# Side-chain replacements in an antibody Fv designed against a RelE/StbE toxin

Target, a RelE/StbE family addiction module toxin from Bacillota: MSYKITYSKAFKKHYKKLSDTEKKQTKKKLKFFIENPTHPSLRTKKIQGTNGIWESSVNMDIRILWFYENNELIFLLDIGHHDILDKY

Starting Fv: VH: EVQLVESGGGLVQPGGSLRLSCAASGFRFEFYYMNWVRQAPGKGLEWVGEIEMKANGGTTHYAESVKGRFTISRDDSKNSLYLQMNSLKTEDTAVYYCARDDRFTLEYGKPIPIEDPWGQGTTVTVSS VL: DIVMTQTPLSLSVTPGQPASISCKSSQSLLDLDDYSYLNWVLQKPGQSPQRLIYEASNRASGVPDRFSGSGSGTDFTLKISRVEAEDVGVYYCMQDDDGFTFGQGTKLEIK

Backbone model:
Amino acid sequence: MSYKITYSKAFKKHYKKLSDTEKKQTKKKLKFFIENPTHPSLRTKKIQGTNGIWESSVNMDIRILWFYENNELIFLLDIGHHDILDKY
Amino acid sequence: EVQLVESGGGLVQPGGSLRLSCAASGFRFEFYYMNWVRQAPGKGLEWVGEIEMKANGGTTHYAESVKGRFTISRDDSKNSLYLQMNSLKTEDTAVYYCARDDRFTLEYGKPIPIEDPWGQGTTVTVSS
Amino acid sequence: DIVMTQTPLSLSVTPGQPASISCKSSQSLLDLDDYSYLNWVLQKPGQSPQRLIYEASNRASGVPDRFSGSGSGTDFTLKISRVEAEDVGVYYCMQDDDGFTFGQGTKLEIK
């Protein structure tokens, strides 16, 4: 089962600010997203108190916020350091 | 099922003010940057400005031609985008469109068709 | 401030013949996947603008396969393999990397 992945302008903007190493790590993790958004290496968890927002990890510092738009589509809402959740 | 409906256009004299509205439906409005685009009679498309989502600070950016005279705002609880136009000039005569920033796709999955985020427009005429 | 330069500004084409429109951006529009944040938009007479191509080369829903986009980074081309009467209108390239910026438009007419 594979998902189509889309991303927001916020995700794009914040991805562009990542270091080259962090960008490479993010691209690697996004390949896991296509196969299985709950792949163990992503350490995916559902964020309580939100309308279906999930968090996955790129590394110890970098997080991706996302949600299921439908059965086949994932929307990458934002990417950033641990404090990114404070904005949501 | 994405819909954007502009309203509030009309005839106004130079130096006057007018407020445009855009009603959005069919998507999670609060997670998208929103834009105003205009087209003067017989001219090309011109970007007017954008507003970022509130989670990113709700910051606005404007084309030089309208900076200081136009203000973009949003009300996420009403799924609504606004354009306050002050000190209007005859050059501001145009059809005004609201537009959603498109979702972007990754090549890892098959690309999805991106829906057209444009409304039908509302006409503003600035003349004596 | 991304400037989009579009050529030609008008085309007069015999039905059945190909057409080609060029667009150049003042800076690279590469996205995460090395595609580009470049769109082609058509405005038919009396209608609102409609997207033809997104990410430089992907056709929007319902767009005939005689339309194709190509290019990457800064240089982009829209091609119509066989122009039909319904293709008349003004074609714009548009970047959506940082705000929206439009080319000047190319008016396509049937001759």

The site centred on the target's Lys4–Tyr7 strand and the lysine-rich Lys9–Lys16 helix. It extended to a helical surface bearing Lys23, Lys27, Leu30 and Ile34, and to a hydrophobic patch formed by the strand residues Phe67, Phe75 and Leu77 together with Tyr88.

Binder residues carry the prefix H: (heavy chain) or L: (light chain) and are numbered sequentially along each chain; unprefixed residues belong to the target. Nothing was tested at the bench, and all structures and binding effects were computational predictions. Each candidate was made from, and compared with, the best design so far, termed the incumbent.

## The lysine-rich helix and its flanks

In candidate 1, H:Tyr33Trp with H:Tyr108Gly appeared detrimental to predicted binding. In CDR-H1, tryptophan kept the tyrosine's contact with Lys9 but exchanged Ala10 for Lys13. In CDR-H3, glycine gave up the packing against Ile34. Either a poorer fit of the larger ring or a looser, less well packed loop could have been responsible.

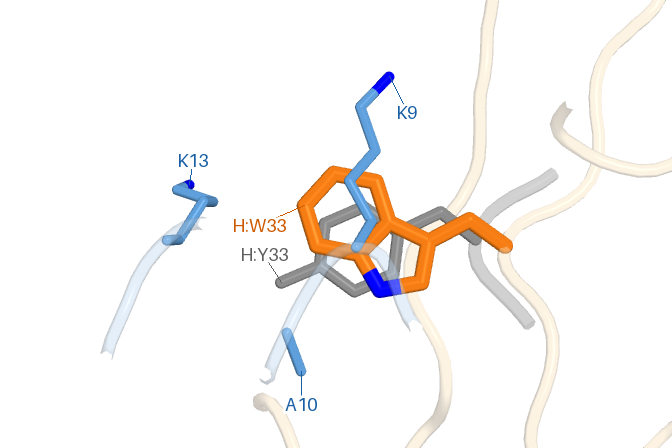
H:Tyr33Trp beside Lys9, Ala10 and Lys13, with the old side chain in gray, the new one in orange and target residues in blue. Each close-up shows one of several predicted models, with close polar atoms joined by dashes; the description keeps to bonds found in a majority of the models.

When H:Asn56Tyr and L:Asp97Tyr were made in candidate 2, the binder was predicted to bind far worse. H:Asn56 had only grazed the target, whereas tyrosine lay against His14, Asp78 and Lys87 and hydrogen-bonded to Asp78. L:Tyr97 kept a backbone hydrogen bond to Lys12 and formed a hydrogen bond to Lys16, but the aspartate's salt bridges to these lysines were gone. The lost charge pairing may have outweighed the added packing.

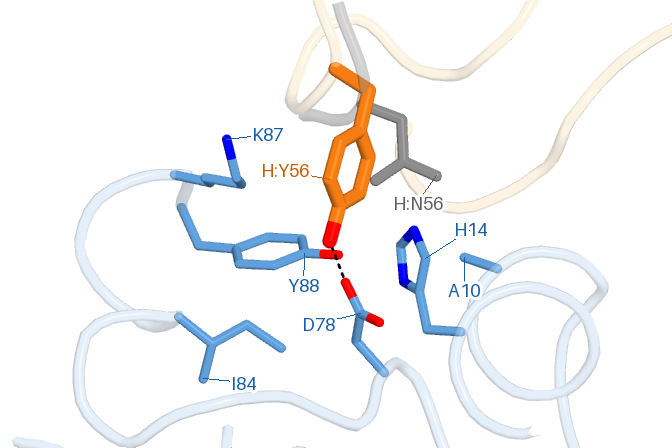
H:Asn56Tyr among His14, Asp78, Lys87 and Tyr88.

Bearing H:Phe104Leu and L:Asp97Thr, candidate 3 bound less strongly in the model. H:Phe104 had rested along Tyr7, Ser8, Lys9 and Lys12, its backbone hydrogen-bonded to that of Tyr7. Leucine lost this arrangement and merely brushed Ile5 and Thr6. Threonine preserved the backbone bond to Lys12 but could not form salt bridges, so either replacement offered a plausible cause.

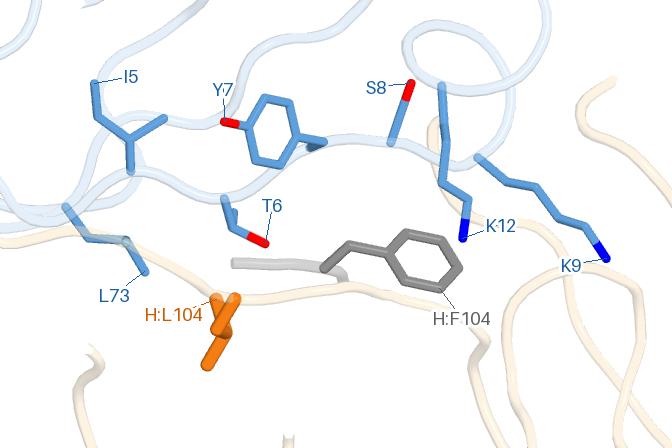
H:Phe104Leu with the Ile5–Lys9 segment and Lys12.

Introducing H:Phe104Arg and L:Asp97Glu in candidate 4 decreased the computed affinity. Arginine retained the backbone pairing and packing with Tyr7 but left Ser8, Lys9 and Lys12. Glutamate kept the salt bridges to Lys12 and Lys16, although the backbone bonds from L:96 and L:97 to Lys12 disappeared. Conserving the negative charge was apparently insufficient when the aromatic ring and these bonds were lost.

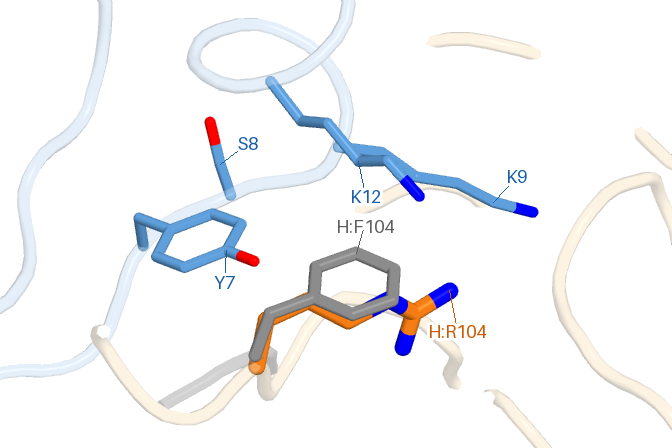
H:Phe104Arg next to Tyr7, Ser8, Lys9 and Lys12.

In candidate 5, H:Glu52Asp with L:Leu32Gln was expected to weaken binding. The shorter acid no longer reached Lys13. L:Leu32 had nestled against Tyr7, Phe11 and Tyr15, with a backbone hydrogen bond to Lys27, whereas the polar glutamine only skimmed Lys23. The bond from L:Tyr37 to Tyr7 and the salt bridge from L:Asp97 to Lys12 also lapsed, suggesting both electrostatic and hydrophobic costs.

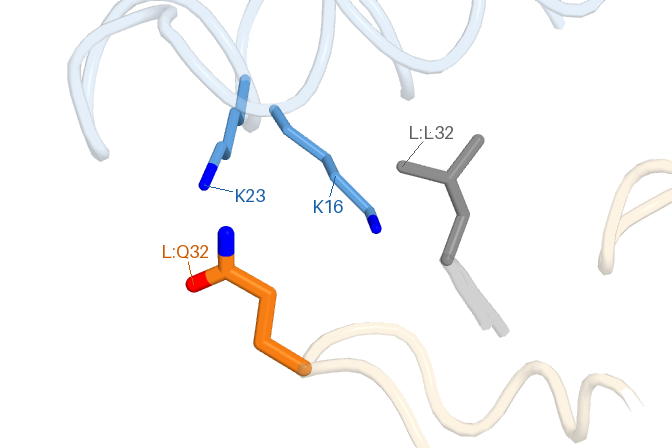
L:Leu32Gln near Lys16 and Lys23, with the old binder superimposed on the new pose.

## The N-terminal strand and the hydrophobic patch

In candidate 6, H:Phe104Tyr with H:Thr105Gln appeared inconsequential for predicted binding. Tyrosine reproduced the phenylalanine's contacts and added a hydrogen bond to Lys12, while H:105 remained at the fringe of Ile5, Thr6 and Tyr7. Either aromatic ring seemed to suit H:104. The starting design was still the incumbent.

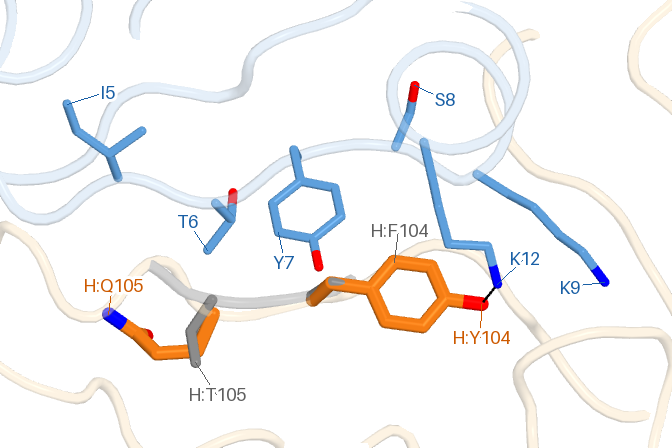
H:Phe104Tyr and H:Thr105Gln along Ile5–Lys9 and Lys12.

When H:Arg103Pro and H:Phe104Tyr were made in candidate 7, the binder was predicted to bind better. Proline kept the arginine's packing against Thr6 and Phe75 but gave up its salt bridge to Glu69, and tyrosine matched the phenylalanine's contacts. The contacts alone did not explain the gain. Proline may have stiffened the loop beside its backbone pairing with Tyr7, a reading consistent with candidate 6, although it was never tested alone. Both replacements passed into the new incumbent.

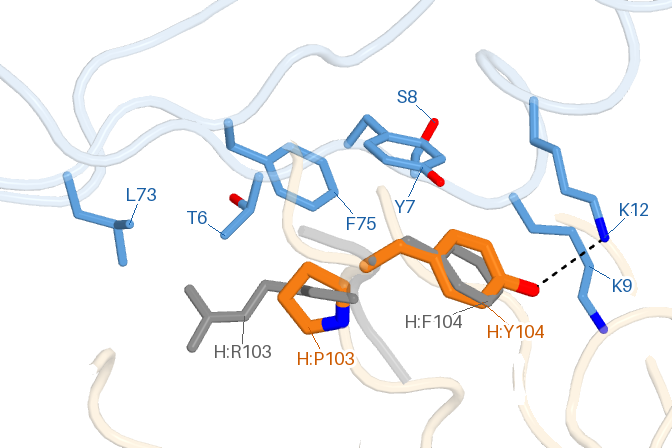
H:Arg103Pro and H:Phe104Tyr with Thr6, Tyr7, Lys12 and Phe75.

Bearing H:Pro103Glu and H:Thr105Arg, candidate 8 bound far less strongly in the model. Glutamate still touched Thr6 but lost Phe75, while arginine turned a marginal contact with Thr6 into packing. Removing the proline's rigidity and nonpolar contact may have been costly, as may placing an acid where arginine had once paired with Glu69. A penalty from H:Arg105 could not be excluded.

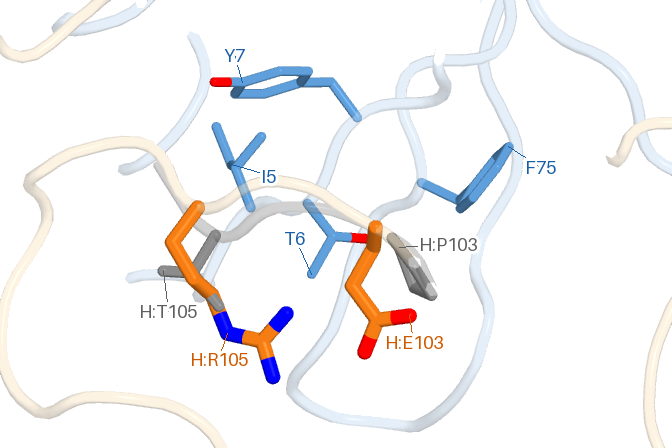
H:Pro103Glu and H:Thr105Arg beside Ile5, Thr6, Tyr7 and Phe75.

Introducing H:Arg28Met and H:Ala55Phe in candidate 9 sharply decreased the computed affinity. Methionine stayed against Asn51 and Phe67 but lacked the arginine's hydrogen bond to the Asn51 backbone. Phenylalanine contacted Tyr88, as alanine had, but H:Phe31 and H:Met53 both lost that residue. The bulky ring may have displaced its neighbours' packing.

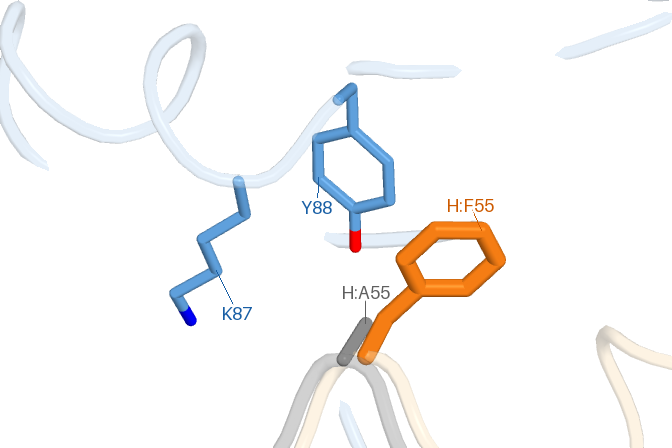
H:Ala55Phe next to Lys87 and Tyr88.

In candidate 10, H:Leu106Ile with L:Gly99Tyr was expected to weaken binding. Isoleucine maintained the backbone pairing with Ile5 and contact with Ile5 and Tyr7, but no longer reached Leu30. Tyrosine at L:99, like glycine, scarcely met Lys9. Branching nearer the backbone may have fitted H:106 less well, or the added ring may have been hard to accommodate.

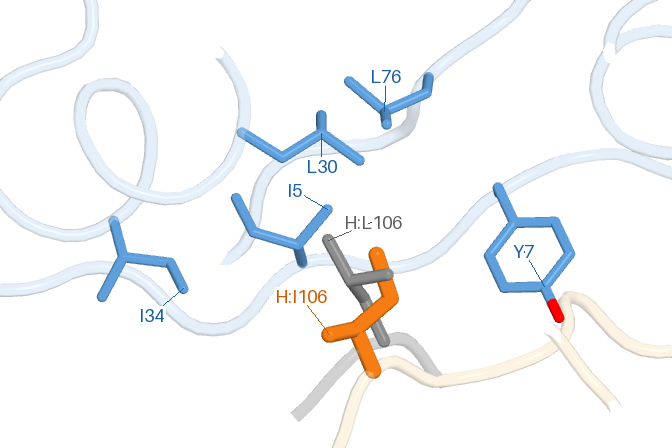
H:Leu106Ile among Ile5, Tyr7, Leu30 and Ile34.

In candidate 11, H:Tyr32Thr with H:Leu106Val appeared highly detrimental to predicted binding. Threonine lost the tyrosine's contact with Phe75. Valine kept the backbone bond to Ile5 and contact with Tyr7, but its side chain left Ile5 and Leu30. H:Glu50 and H:Tyr104 also disengaged from Lys9. Shortening both side chains probably left the hydrophobic surfaces underfilled.

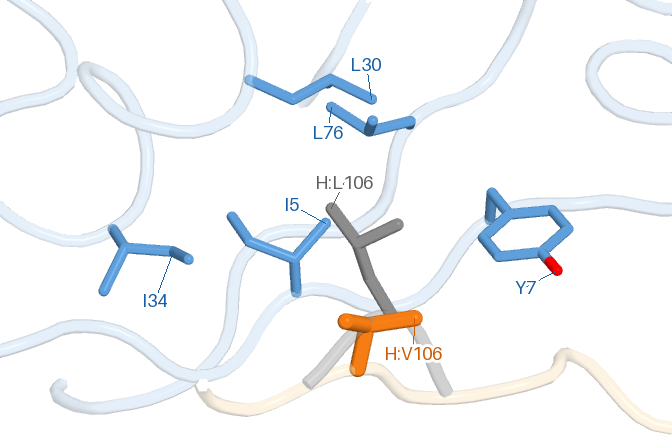
H:Leu106Val among Ile5, Tyr7, Leu30 and Ile34.

## CDR-L1 and the surface around Tyr15

When L:Leu32Asp and L:Asp33Leu were made in candidate 12, the binder was predicted to bind better. Previously, L:Leu32 had contacted Tyr7, Phe11 and Tyr15, while L:Asp33 had no stable partner. After the swap, L:Asp32 touched Tyr15, formed a salt bridge with Lys23 and made a backbone hydrogen bond to Lys27. L:Leu33 settled against Tyr7, Tyr15 and Lys27, and L:Asp31 replaced L:Tyr37 in hydrogen bonding to Tyr7. The pair apparently put an idle charge to use while keeping the aromatic surface covered, and this candidate became the incumbent.

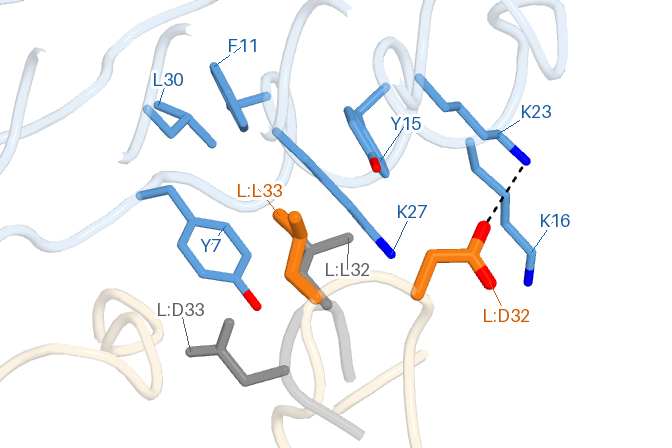
L:Leu32Asp and L:Asp33Leu with Tyr7, Phe11, Tyr15, Lys23 and Lys27.

## CDR-H2 and the rim of the site

Bearing H:Met53Thr and H:Asn56Tyr, candidate 13 bound with about the same modelled strength. Threonine relinquished the methionine's packing against Leu77 and Tyr88, while tyrosine again engaged His14, Asp78 and Lys87. The loss and gain may have cancelled, or neither may have mattered much.

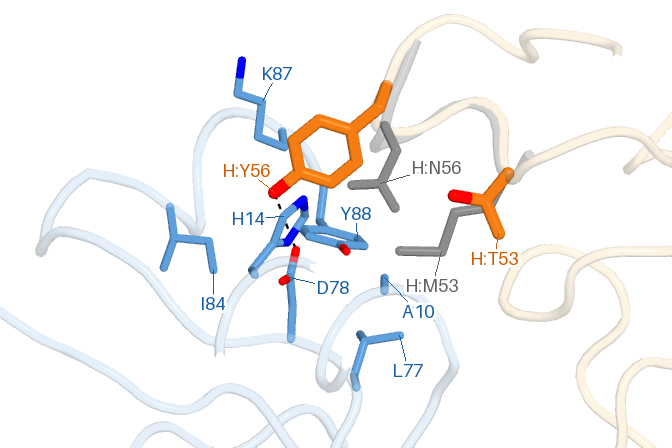
H:Met53Thr and H:Asn56Tyr near His14, Leu77, Asp78, Lys87 and Tyr88.

Introducing H:Asn56Tyr and H:Thr105Gln in candidate 14 left the computed affinity essentially unchanged. Tyrosine made the same new contacts, now with H:Met53 intact, and glutamine stayed as peripheral as threonine. H:Tyr33, however, lost Ala10 and Lys13. The larger footprint at the rim seemed to bring no net benefit.

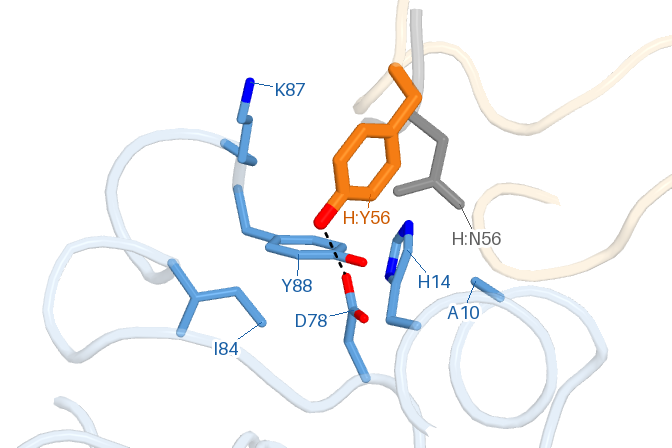
H:Asn56Tyr beside Ala10, His14, Asp78 and Lys87.

In candidate 15, H:Gly109Ser with L:Tyr35Asn was expected to leave binding much as it was. Unlike glycine, serine touched Ile5 and hydrogen-bonded to its backbone. Asparagine bonded to Tyr7, which L:Tyr35 had only grazed. Nearby, L:Tyr37 took over from L:Asp31 at Tyr7, L:Asp32 left Tyr15 and L:Leu33 left Lys27, suggesting an even exchange. Candidate 12 remained the incumbent.

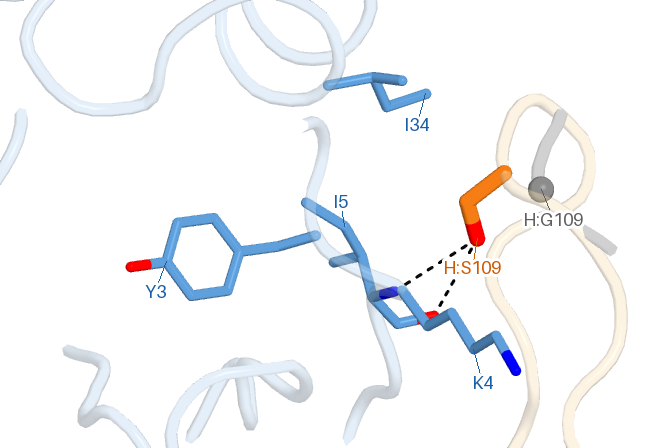
H:Gly109Ser near Tyr3, Lys4, Ile5 and Ile34.

## CDR-L3 and the helix lysines

In candidate 16, H:Tyr33Glu with L:Asp97Tyr appeared detrimental to predicted binding. Glutamate gained a salt bridge to Lys9 but lost the ring's contacts with Ala10 and Lys13. L:Tyr97 traded the salt bridge with Lys12 for a hydrogen bond to Lys16. Because H:Glu50 and H:Asp101 already paired with Lys9, a further acid may have repaid little of what was lost.

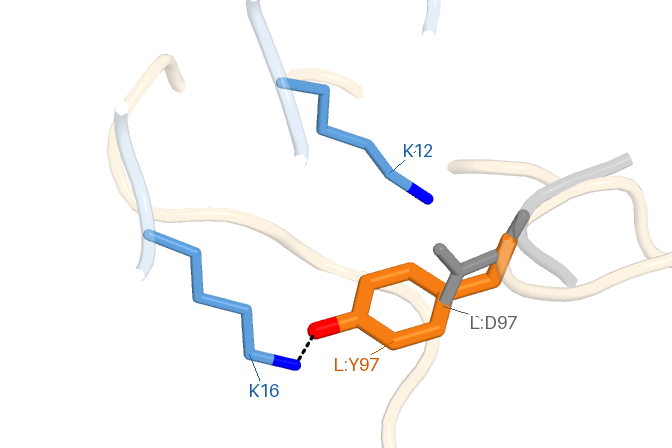
L:Asp97Tyr between Lys12 and Lys16.

When H:Asn56Tyr and L:Asp97Tyr were made in candidate 17, the binder was predicted to bind about equally well. H:Tyr56 again met His14, Asp78 and Lys87, while L:Tyr97 lay against Lys12 and bonded to Lys16. The same pair had been strongly unfavourable in candidate 2. There, L:Asp97 had formed salt bridges with Lys12 and Lys16, but in this incumbent it bridged only to Lys12, so there may have been less to lose. The result also pointed to H:Tyr33Glu as the likelier liability in candidate 16, without isolating it.

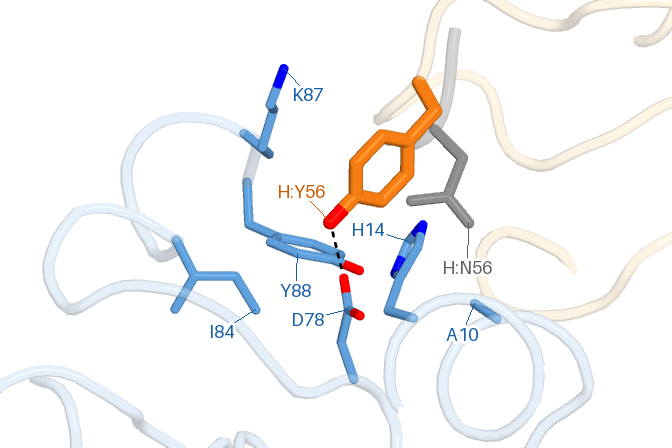
H:Asn56Tyr with His14, Asp78, Ile84 and Lys87.

## The complete interface

The best design overall was candidate 12, which carried H:Arg103Pro, H:Phe104Tyr, L:Leu32Asp and L:Asp33Leu. It was predicted to bind far better than the starting Fv, and its interface was modelled with confidence.

Final Fv: VH: EVQLVESGGGLVQPGGSLRLSCAASGFRFEFYYMNWVRQAPGKGLEWVGEIEMKANGGTTHYAESVKGRFTISRDDSKNSLYLQMNSLKTEDTAVYYCARDDPYTLEYGKPIPIEDPWGQGTTVTVSS VL: DIVMTQTPLSLSVTPGQPASISCKSSQSLLDDLDYSYLNWVLQKPGQSPQRLIYEASNRASGVPDRFSGSGSGTDFTLKISRVEAEDVGVYYCMQDDDGFTFGQGTKLEIK

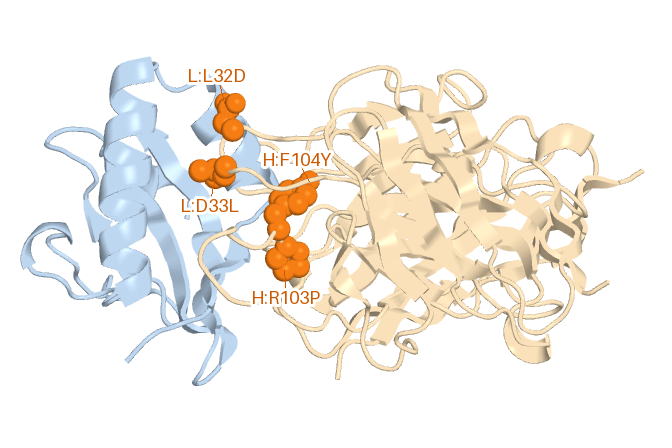
The final complex, with the target in pale blue, the binder in pale orange and side chains that differ from the start as orange spheres.

Because replacements came in pairs, preferences at single positions remained inferences. The predictions favoured a CDR-H3 paired backbone to backbone with Ile5 and Tyr7, with proline at H:103 against Phe75, phenylalanine or tyrosine at H:104, and leucine at H:106. In CDR-L1, they favoured aspartate at L:32 facing Lys23, together with leucine at L:33 over Tyr7 and Tyr15.

The favoured designs also met the helix lysines with acids: H:Glu50 and H:Asp101 at Lys9, H:Glu52 at Lys13 and L:Asp97 at Lys12, although the need for the last seemed to depend on the background. They kept H:Tyr33 against that helix, H:Phe31 and H:Tyr32 on the hydrophobic patch, H:Arg28 at the Asn51 backbone, and a small residue at H:55.

The predictions argued against nonaromatic residues at H:104, β-branched residues at H:106, acids at H:33 or H:103, a shorter acid at H:52 and added bulk at H:55. Extra rim contacts from H:56 or H:109 brought no predicted gain in the combinations tried.